# Reshaping a nanobody's interface with an Acinetobacter GrpB family protein

The surface covered by this nanobody, on a GrpB family protein from an unclassified Acinetobacter, spanned helices, strands and loops, with hydrophobic side chains lying among charged ones. Nothing was tested at the bench: all structures and effects on binding were computed.

Target sequence: MKFFPASAYQDELKILFNECEKKIIRLLPNARVEHIGSSAIPNAYSKGDLDILVCIPEKEFKKSINLLKKLNFREKSNTLRTNDLCMLEAINSEKDIAFQVITEDSLYLNFLTFRDILISSPHLVDQYNQLKIDCIGFEEDDYRKVKASFIEEILYKNIS

Starting nanobody: QVQLQESGGGLVQAGGSLRLSCAASRSISNFVAINWYRQPPGMQRELVATIEYRGSINYADSVKGRFTISRDRARNTVYLQMNSLKPEDTGVYYCNAIHLLSADDLFLEYWGQGTQVTVSS

Predicted starting complex, target first:
């Protein structure tokens, strides 16, 4: 696993996010569009991927997915897919860009909750960065287990 | 880590009833789905019933009309009411839960230890 400090990627991803946001809003004027994931957290170590939350009304879910595919995106294979969640990935992009298309009032608003907790808690960002450093050389499945434990504990402690 | 603890198994005569419980060590409010599986002797584990986050319920054809899945969010517990039991229902019953944690398709799948159900003729 390889992670980059924020100075290596965050300025570039802010520009890219703003460009994607404009395109999304043109197609979906009522969508809520947010930068999420590690790359949205100040000072976070990240692989440099851009994850974009696209939150839309339940009735518009299928139609909105089809419109977003016109931005040269496709449904990401082998991912959790529900009536409230669809993960899209950019086709042939230099950067890994994903849309996390969710419905309003869905379970998946927790992606914002985790981000916002870390934005407000620099000590937790330091812990998350150290966790990533300690996982250098781990197999992906082992890293994902350690990451899951951290995220679960943060969400449990601050939501429940 | 979330822990799942099944209880309520045992020996019962055909036509009888059992109620299985699956208690979670933490809130089940954020689980995408909670499932009951069973493993008959010498066979592969098979899905029996599912309850999804928004309340949608699905059953295997072999148990429809006889089994009922339900949940108690306040007690962090999911139940499987098994009526009109048949010898074919014999097996180890497992609770399974799916918890999605982050946008990069990071989820945890939890399994209980299982509880034995034996239905005699």
């Amino acid at each position: 696993m390889k992670f980059f400090p924020a100075s290596a990627y965050q300025d570039e991803l802010k520009i890219l996010f703003n460009e994607c946001e404009k395109k999304i809003i043109r197609l979906l004027p009522n969508a809520r569009v947010e930068h999420i994931g590690s790359s949205a957290i100040p000072n976070a170590y990240s692989k440099g991927d851009l994850d974009i939350l696209v939150c839309i009304p339940e009735k518009e879910f299928k139609k909105s997915i089809n419109l977003l595919k016109k931005l040269n995106f496709r449904e990401k294979s082998n991912t959790l897919r529900t009536n409230d969640l669809c993960m899209l990935e950019a086709i042939n992009s230099e950067k890994d860009i994903a849309f996390q298309v969710i419905t309003e009032d869905s379970l998946y608003l927790n992606f914002l909750t985790f981000r916002d907790i870390l934005i407000s808690s620099p000590h937790l960002v330091d812990q998350y960065n150290q966790l990533k450093i300690d996982c250098i050389g781990f197999e992906e499945d082992d890293y994902r287990k350690v990451k899951a434990s951290f995220i679960e504990e943060i969400l449990y402690k601050n939501i429940s | 880590q979330v822990q799942l603890q099944e209880s309520g198994g045992g020996l019962v005569q055909a036509g009888g009833s059992l109620r299985l419980s699956c208690a979670a060590s933490r809130s089940i409010s954020n689980f995408v789905a909670i499932n009951w599986y069973r493993q008959p002797p010498g066979m592969q584990r098979e899905l029996v019933a599912t309850i999804e986050y928004r309340g949608s319920i699905n059953y295997a054809d072999s148990v429809k009309g006889r089994f009922t899945i339900s949940r108690d969010r306040a007690r962090n517990t999911v139940y499987l009411q098994m009526n009109s039991l048949k010898p074919e229902d014999t097996g180890v019953y497992y609770c399974n839960a799916i918890h999605l944690l982050s946008a990069d398709d990071l989820f945890l799948e939890y399994w209980g230890q299982g509880t034995q159900v034996t239905v005699s003729s």

Residues were numbered sequentially along each chain, without an antibody scheme. Each candidate was made from, and compared with, the best design so far, called the reference.

## CDR2 and the CDR3 loop

The first candidate combined Y53V and L100I. The binder's Tyr53, in CDR2, had rested against target Leu107, and its Leu100, in CDR3, against target Leu80, Tyr108 and Phe111. The predicted bond with the target was weaker than in the reference. No reliable pose emerged, and neither edit could be blamed alone.

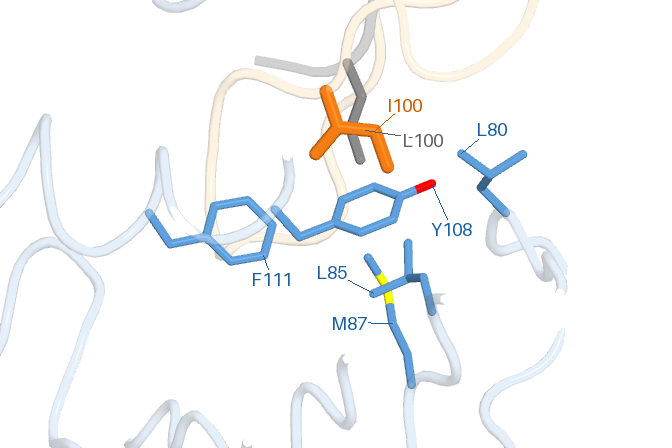
L100I is shown with the old side chain gray, the new one orange, and target residues including Leu80, Tyr108 and Phe111 blue. Here and below, any dashes link polar atoms that lie close in one sampled model; the text follows the consensus of the predictions, so the two can differ.

Y110F removed the hydroxyl from a CDR3 tyrosine that had hydrogen-bonded to target Glu152. The modelled grip loosened. The candidate could not be placed with confidence, but losing that bond was a plausible cause.

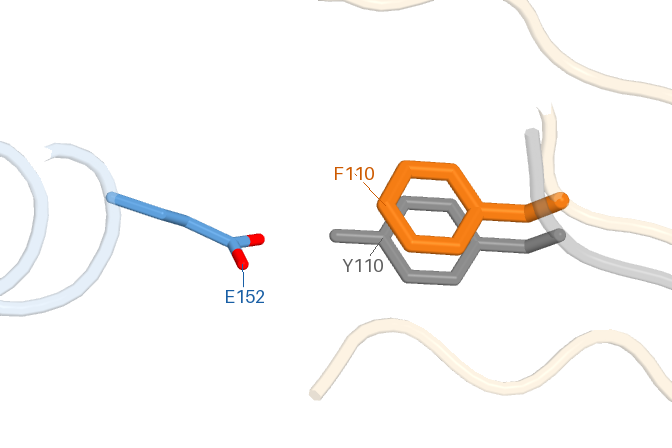
Y110F is shown beside target Glu152.

Y53V returned alongside L101F and A103L. The binder's Tyr53 had touched target Leu107, and its Leu101 target Ala148 and Glu152. Its Ala103 had nestled among target Ile36, Gln100 and Phe111, with a backbone hydrogen bond to Gln100. Modeling suggested that the binder lost much affinity. With no dependable pose, crowding around position 103 remained a guess.

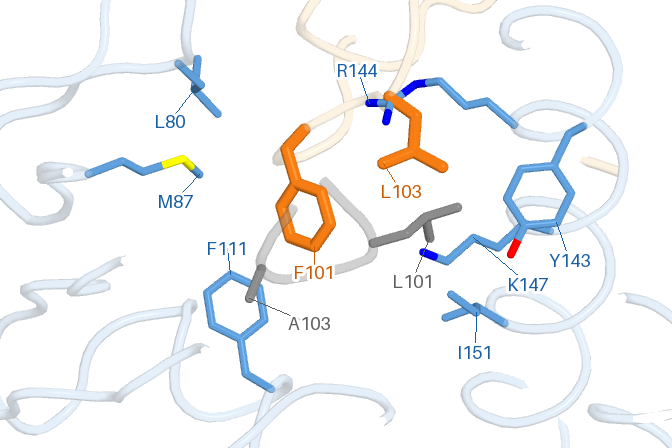
A103L and L101F are laid onto the reference's pose, near target Phe111, Lys147 and Ile151.

## CDR1 beside the target's helices

N30S shortened a CDR1 asparagine that had leaned on target Leu107. The edit was predicted to make little difference to binding, so the reference stayed. Ser30 met target Tyr156 instead, while the binder's Leu101 reached target Ile151 and its Ala103 target Asp51. The gains and losses apparently balanced.

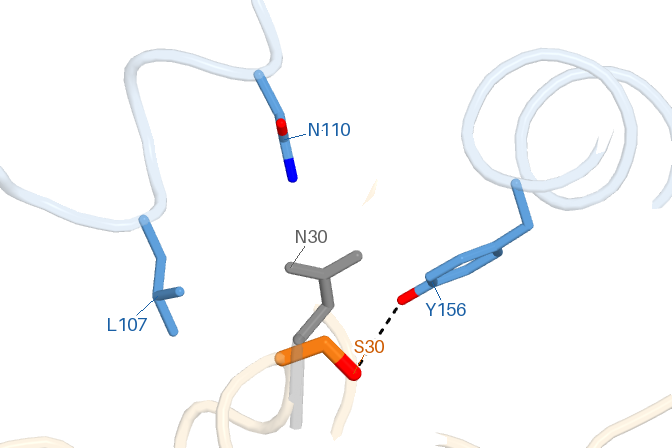
N30S is shown with target Leu107, Asn110 and Tyr156.

## Facing the target's strands

R54Y came with A103I. The binder's Arg54, in CDR2, had formed a salt bridge with target Asp84, and its Ala103 had sat against target Ile36, Gln100 and Phe111. The computed association was far weaker than the reference's. No trustworthy pose was found. Tyrosine could not have kept the salt bridge, and branched isoleucine may have fitted poorly, but these effects were not separated.

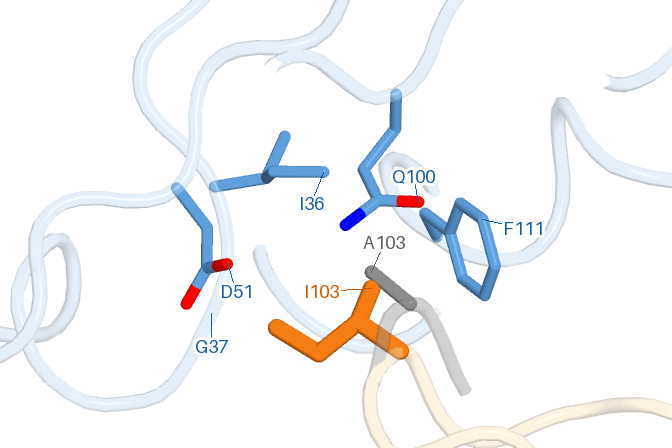
A103I is shown among target Ile36, Asp51, Gln100 and Phe111.

D105P replaced a CDR3 aspartate that had touched target Thr79 and Met87, hydrogen-bonded to the backbone of target Leu80, and bonded through its own backbone to target Arg144. The predicted hold slackened. Pro105 met target Met87 and Gln100, and the binder's Phe107 reached target Leu80. However, the binder's Leu100 left Leu80, and its Ala103 lost both packing and hydrogen bonding with Gln100. Proline's rigid ring probably distorted the loop.

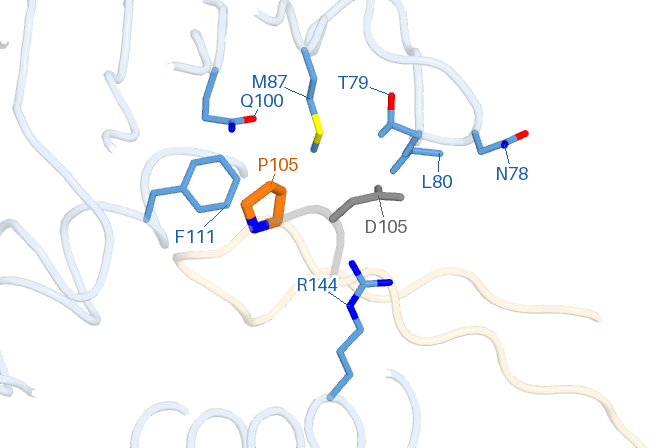
D105P is shown near target Thr79, Leu80, Met87 and Gln100.

D105R reversed the charge of the same aspartate, beside target Thr79 and Met87. Modeling indicated a loss of affinity. The pose was uncertain, though a long, positive side chain may have been unwelcome near target Lys76 and Arg144. The starting design remained the reference.

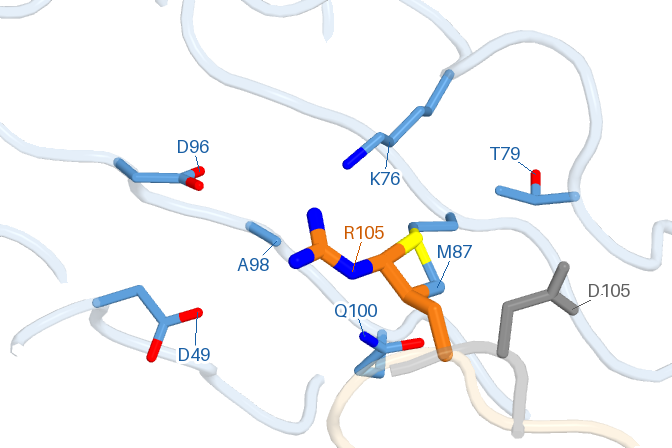
D105R is shown near target Lys76, Thr79 and Met87.

## Along the target's C-terminal helical surface

N30L was paired with L101F. The binder's Asn30 had contacted target Leu107, and its Leu101 target Ala148 and Glu152. Together the edits were predicted to make it bind better, and this candidate became the reference. Leu30 lay against target Leu155, Tyr156 and Ile159, and Phe101 against target Ile151. The binder's Ser27 gained a backbone hydrogen bond to Tyr156, and its His99 met Glu152. Burying hydrophobic surface likely outweighed some lost contacts at binder positions 105 and 106, and the approach of binder Asp104 to the like-charged target Asp51.

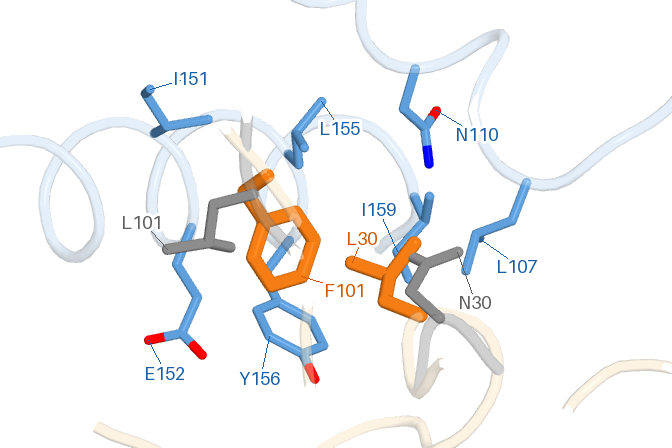
N30L and L101F are shown with target Ile151, Leu155, Tyr156 and Ile159.

F31L changed a CDR1 phenylalanine that had only grazed target Leu107 and Tyr156. The modelled bond was stronger than in the reference, and the edit was kept. Leu31 remained just as peripheral. Elsewhere, the binder's Tyr53 gained a hydrogen bond to target Asp84, while its His99 left target Glu152 and Tyr156. The benefit may have been indirect, since local contacts did not explain it.

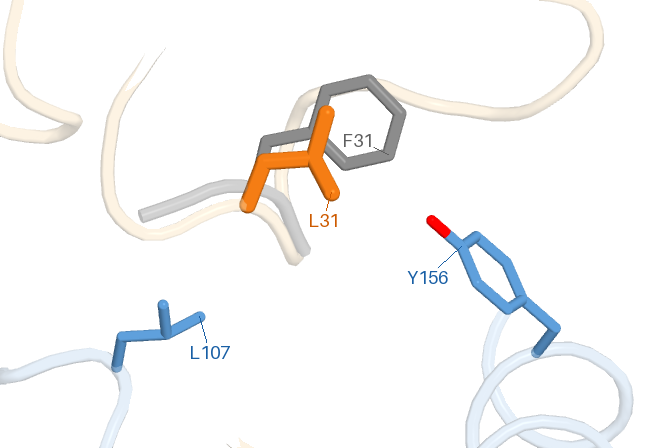
F31L is shown with target Leu107 and Tyr156.

## CDR3 and its neighbours

A103P, L106Y and F107V arrived together. The binder's Ala103 had touched target Gln100 and Phe111, its Leu106 target Arg144, and its Phe107 target Leu80. The predicted grip tightened, and all three edits were carried forward. Pro103 kept alanine's contacts, including the backbone hydrogen bond, and added target Ile36 and Asp51. Tyr106 lay along target Arg144 and Lys145, while Val107 still met Leu80. Compact proline may have filled space and steadied the loop, although its share was not isolated.

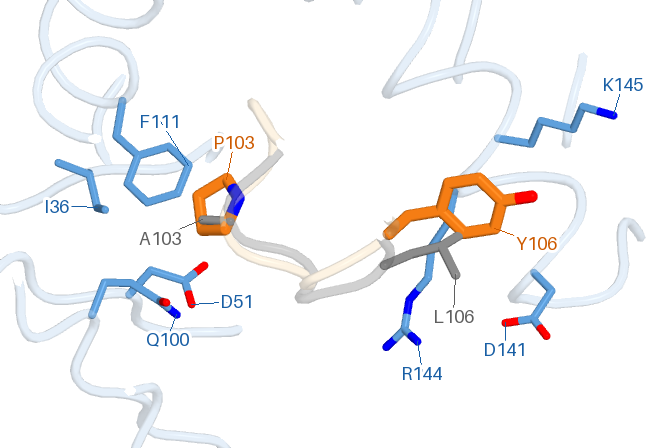
A103P and L106Y are shown with target Ile36, Asp51, Gln100, Arg144 and Lys145.

The next candidate carried S29F, I98V and Y110F. The binder's Ser29 had brushed target Leu107 and Ile159, its Ile98 had skimmed target Leu80, and its Tyr110 had hydrogen-bonded to target Glu152. Modeling suggested that affinity fell, and the edits were dropped. Phe29 scarcely reached Leu107, and Val98 had no lasting contact. Phe110 touched Glu152 without bonding to it, a likely cost given the earlier Y110F result, even though binder Gln1 gained a hydrogen bond to target Ser149.

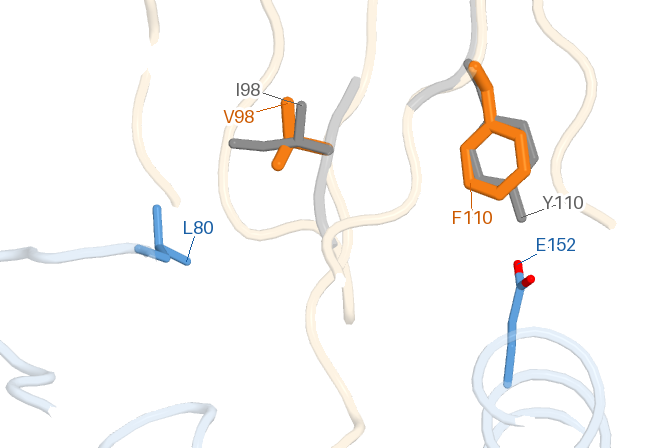
Y110F and I98V are shown with target Glu152 and Leu80.

D105G removed a side chain that by now lay against target Thr79 and Met87 and formed a salt bridge with target Arg144. The edit was predicted to improve binding, giving a new reference. Gly105 made only glancing contact with those residues, so contacts did not explain the gain. Perhaps glycine let the loop settle in a way that rigid proline and bulky arginine had not, although those were tried in an earlier design.

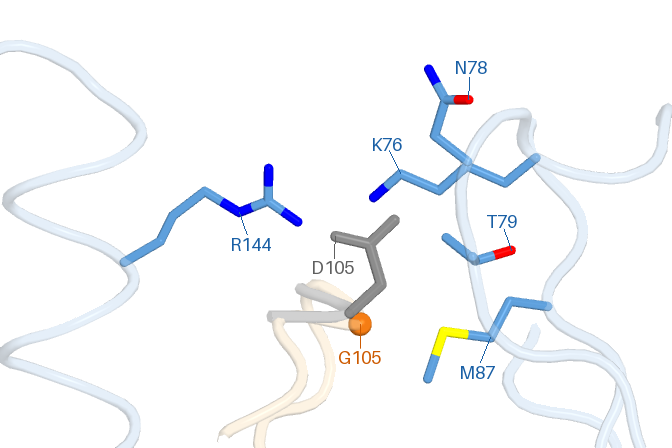
D105G is shown near target Thr79, Met87 and Arg144.

S29R accompanied two reversions, F101L and P103A. The binder's Ser29 had lightly touched target Leu107 and Ile159, its Phe101 had covered target Ile151 and Leu155, and its Pro103 had fitted among target Ile36, Asp51, Gln100 and Phe111. The computed bond was weaker than in the reference, which stood. Arg29 only brushed Leu107. Leu101 traded Leu155 for target Ala148 and Glu152, Ala103 lost Ile36 and Asp51, and binder Tyr110 lost its hydrogen bond. Poorer packing at either reverted position could have contributed.

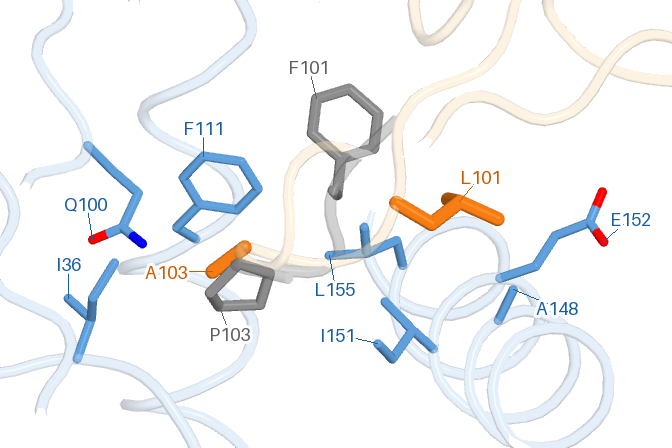
F101L and P103A are shown with target Ile36, Phe111, Ile151 and Leu155.

## Around target Leu80 and Phe111

L100N was combined with S102G. The binder's Leu100 had pressed against target Leu80 and Phe111, while its Ser102 had merely skirted target Met87, Phe111, Lys147 and Ile151. The predicted grip loosened sharply, and neither edit was kept. Asn100 retained only Leu80, Gly102 stayed marginal, and binder Val32 picked up target Leu107. A polar amide probably suited this hydrophobic patch poorly.

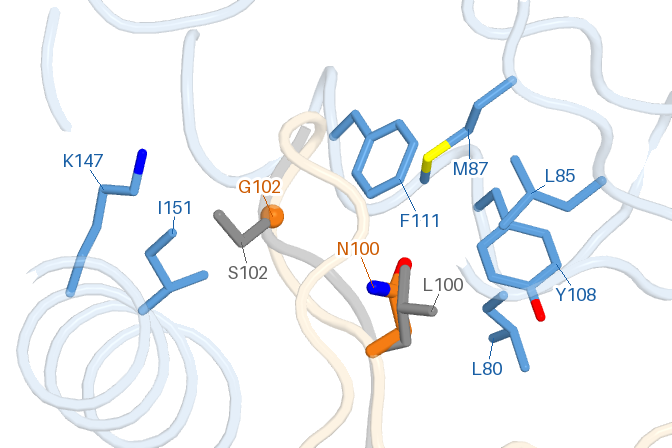
L100N and S102G are shown with target Leu80, Met87, Phe111 and Ile151.

Another candidate joined L31H, L100I and L108G. The binder's Leu31 had grazed target Leu107 and Tyr156, its Leu100 had contacted target Leu80 and Phe111, and its Leu108 target Ala148 and Glu152. Modeling suggested that affinity was roughly retained, and the reference stayed. His31 hydrogen-bonded to Tyr156, Ile100 met target Leu80, Leu85 and Tyr108, and Gly108 made no stable contact. Binder Gln1 and Asp104 gained contacts with target Ser149 and Lys147, respectively. The additions may have offset the losses.

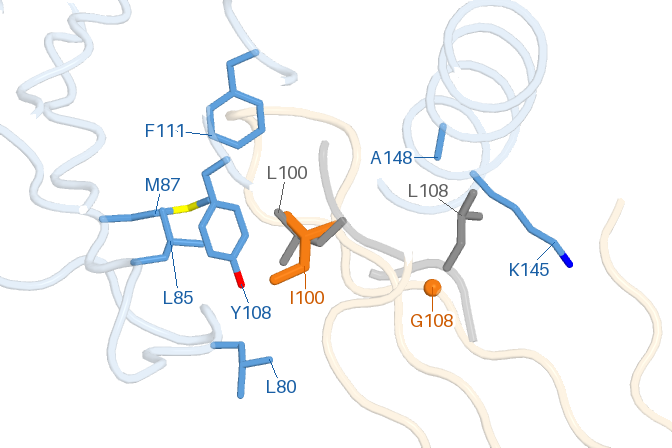
L100I and L108G are shown with target Leu80, Leu85, Tyr108 and Ala148.

L100N was then made alone, replacing the leucine against target Leu80 and Phe111. The edit was predicted to make the nanobody bind far worse. Asn100 hardly reached target Leu80, Tyr108 and Ala148. This edit thus sufficed for a large loss without S102G, probably by removing hydrophobic packing.

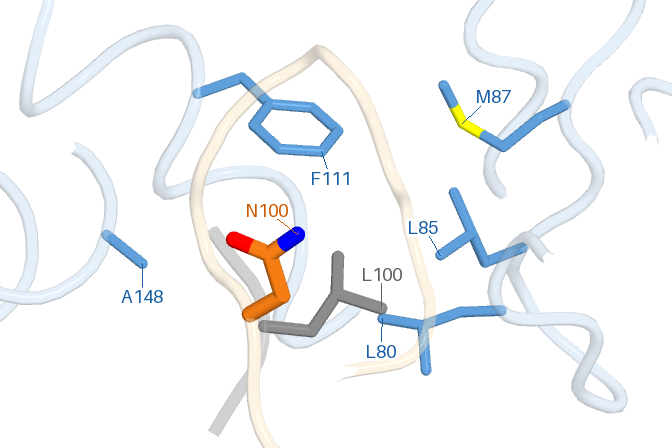
L100N is shown with target Leu80, Phe111 and Ala148.

## The whole interface

The best design was the reference established by D105G, carrying N30L, F31L, L101F, A103P, D105G, L106Y and F107V. It was predicted to bind far better than the starting nanobody, with a confidently modelled interface.

Final nanobody: QVQLQESGGGLVQAGGSLRLSCAASRSISLLVAINWYRQPPGMQRELVATIEYRGSINYADSVKGRFTISRDRARNTVYLQMNSLKPEDTGVYYCNAIHLFSPDGYVLEYWGQGTQVTVSS

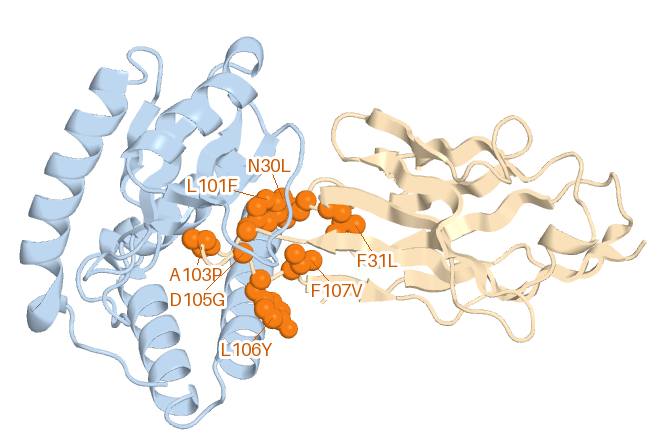
The final complex is shown with the target pale blue, the binder pale orange, and side chains that differ from the start as orange spheres.

The predictions favored a hydrophobic side chain at binder position 100, with leucine against target Leu80 and Phe111. In combinations, they favored binder Leu30 and Phe101 on the target's helical patch from Ile151 to Ile159, compact Pro103 beside target Gln100, and Tyr106 along target Arg144 and Lys145. Binder Leu31 and Gly105 each helped despite little direct contact.

The favored design also retained polar links from binder Tyr110 to target Glu152 and from binder Arg54 to target Asp84, although Arg54 was never edited alone. On the binder, the predictions argued against asparagine at 100, proline or arginine at 105, and removing the hydroxyl at 110. Less certainly, because other edits accompanied them, they also argued against leucine or isoleucine at 103.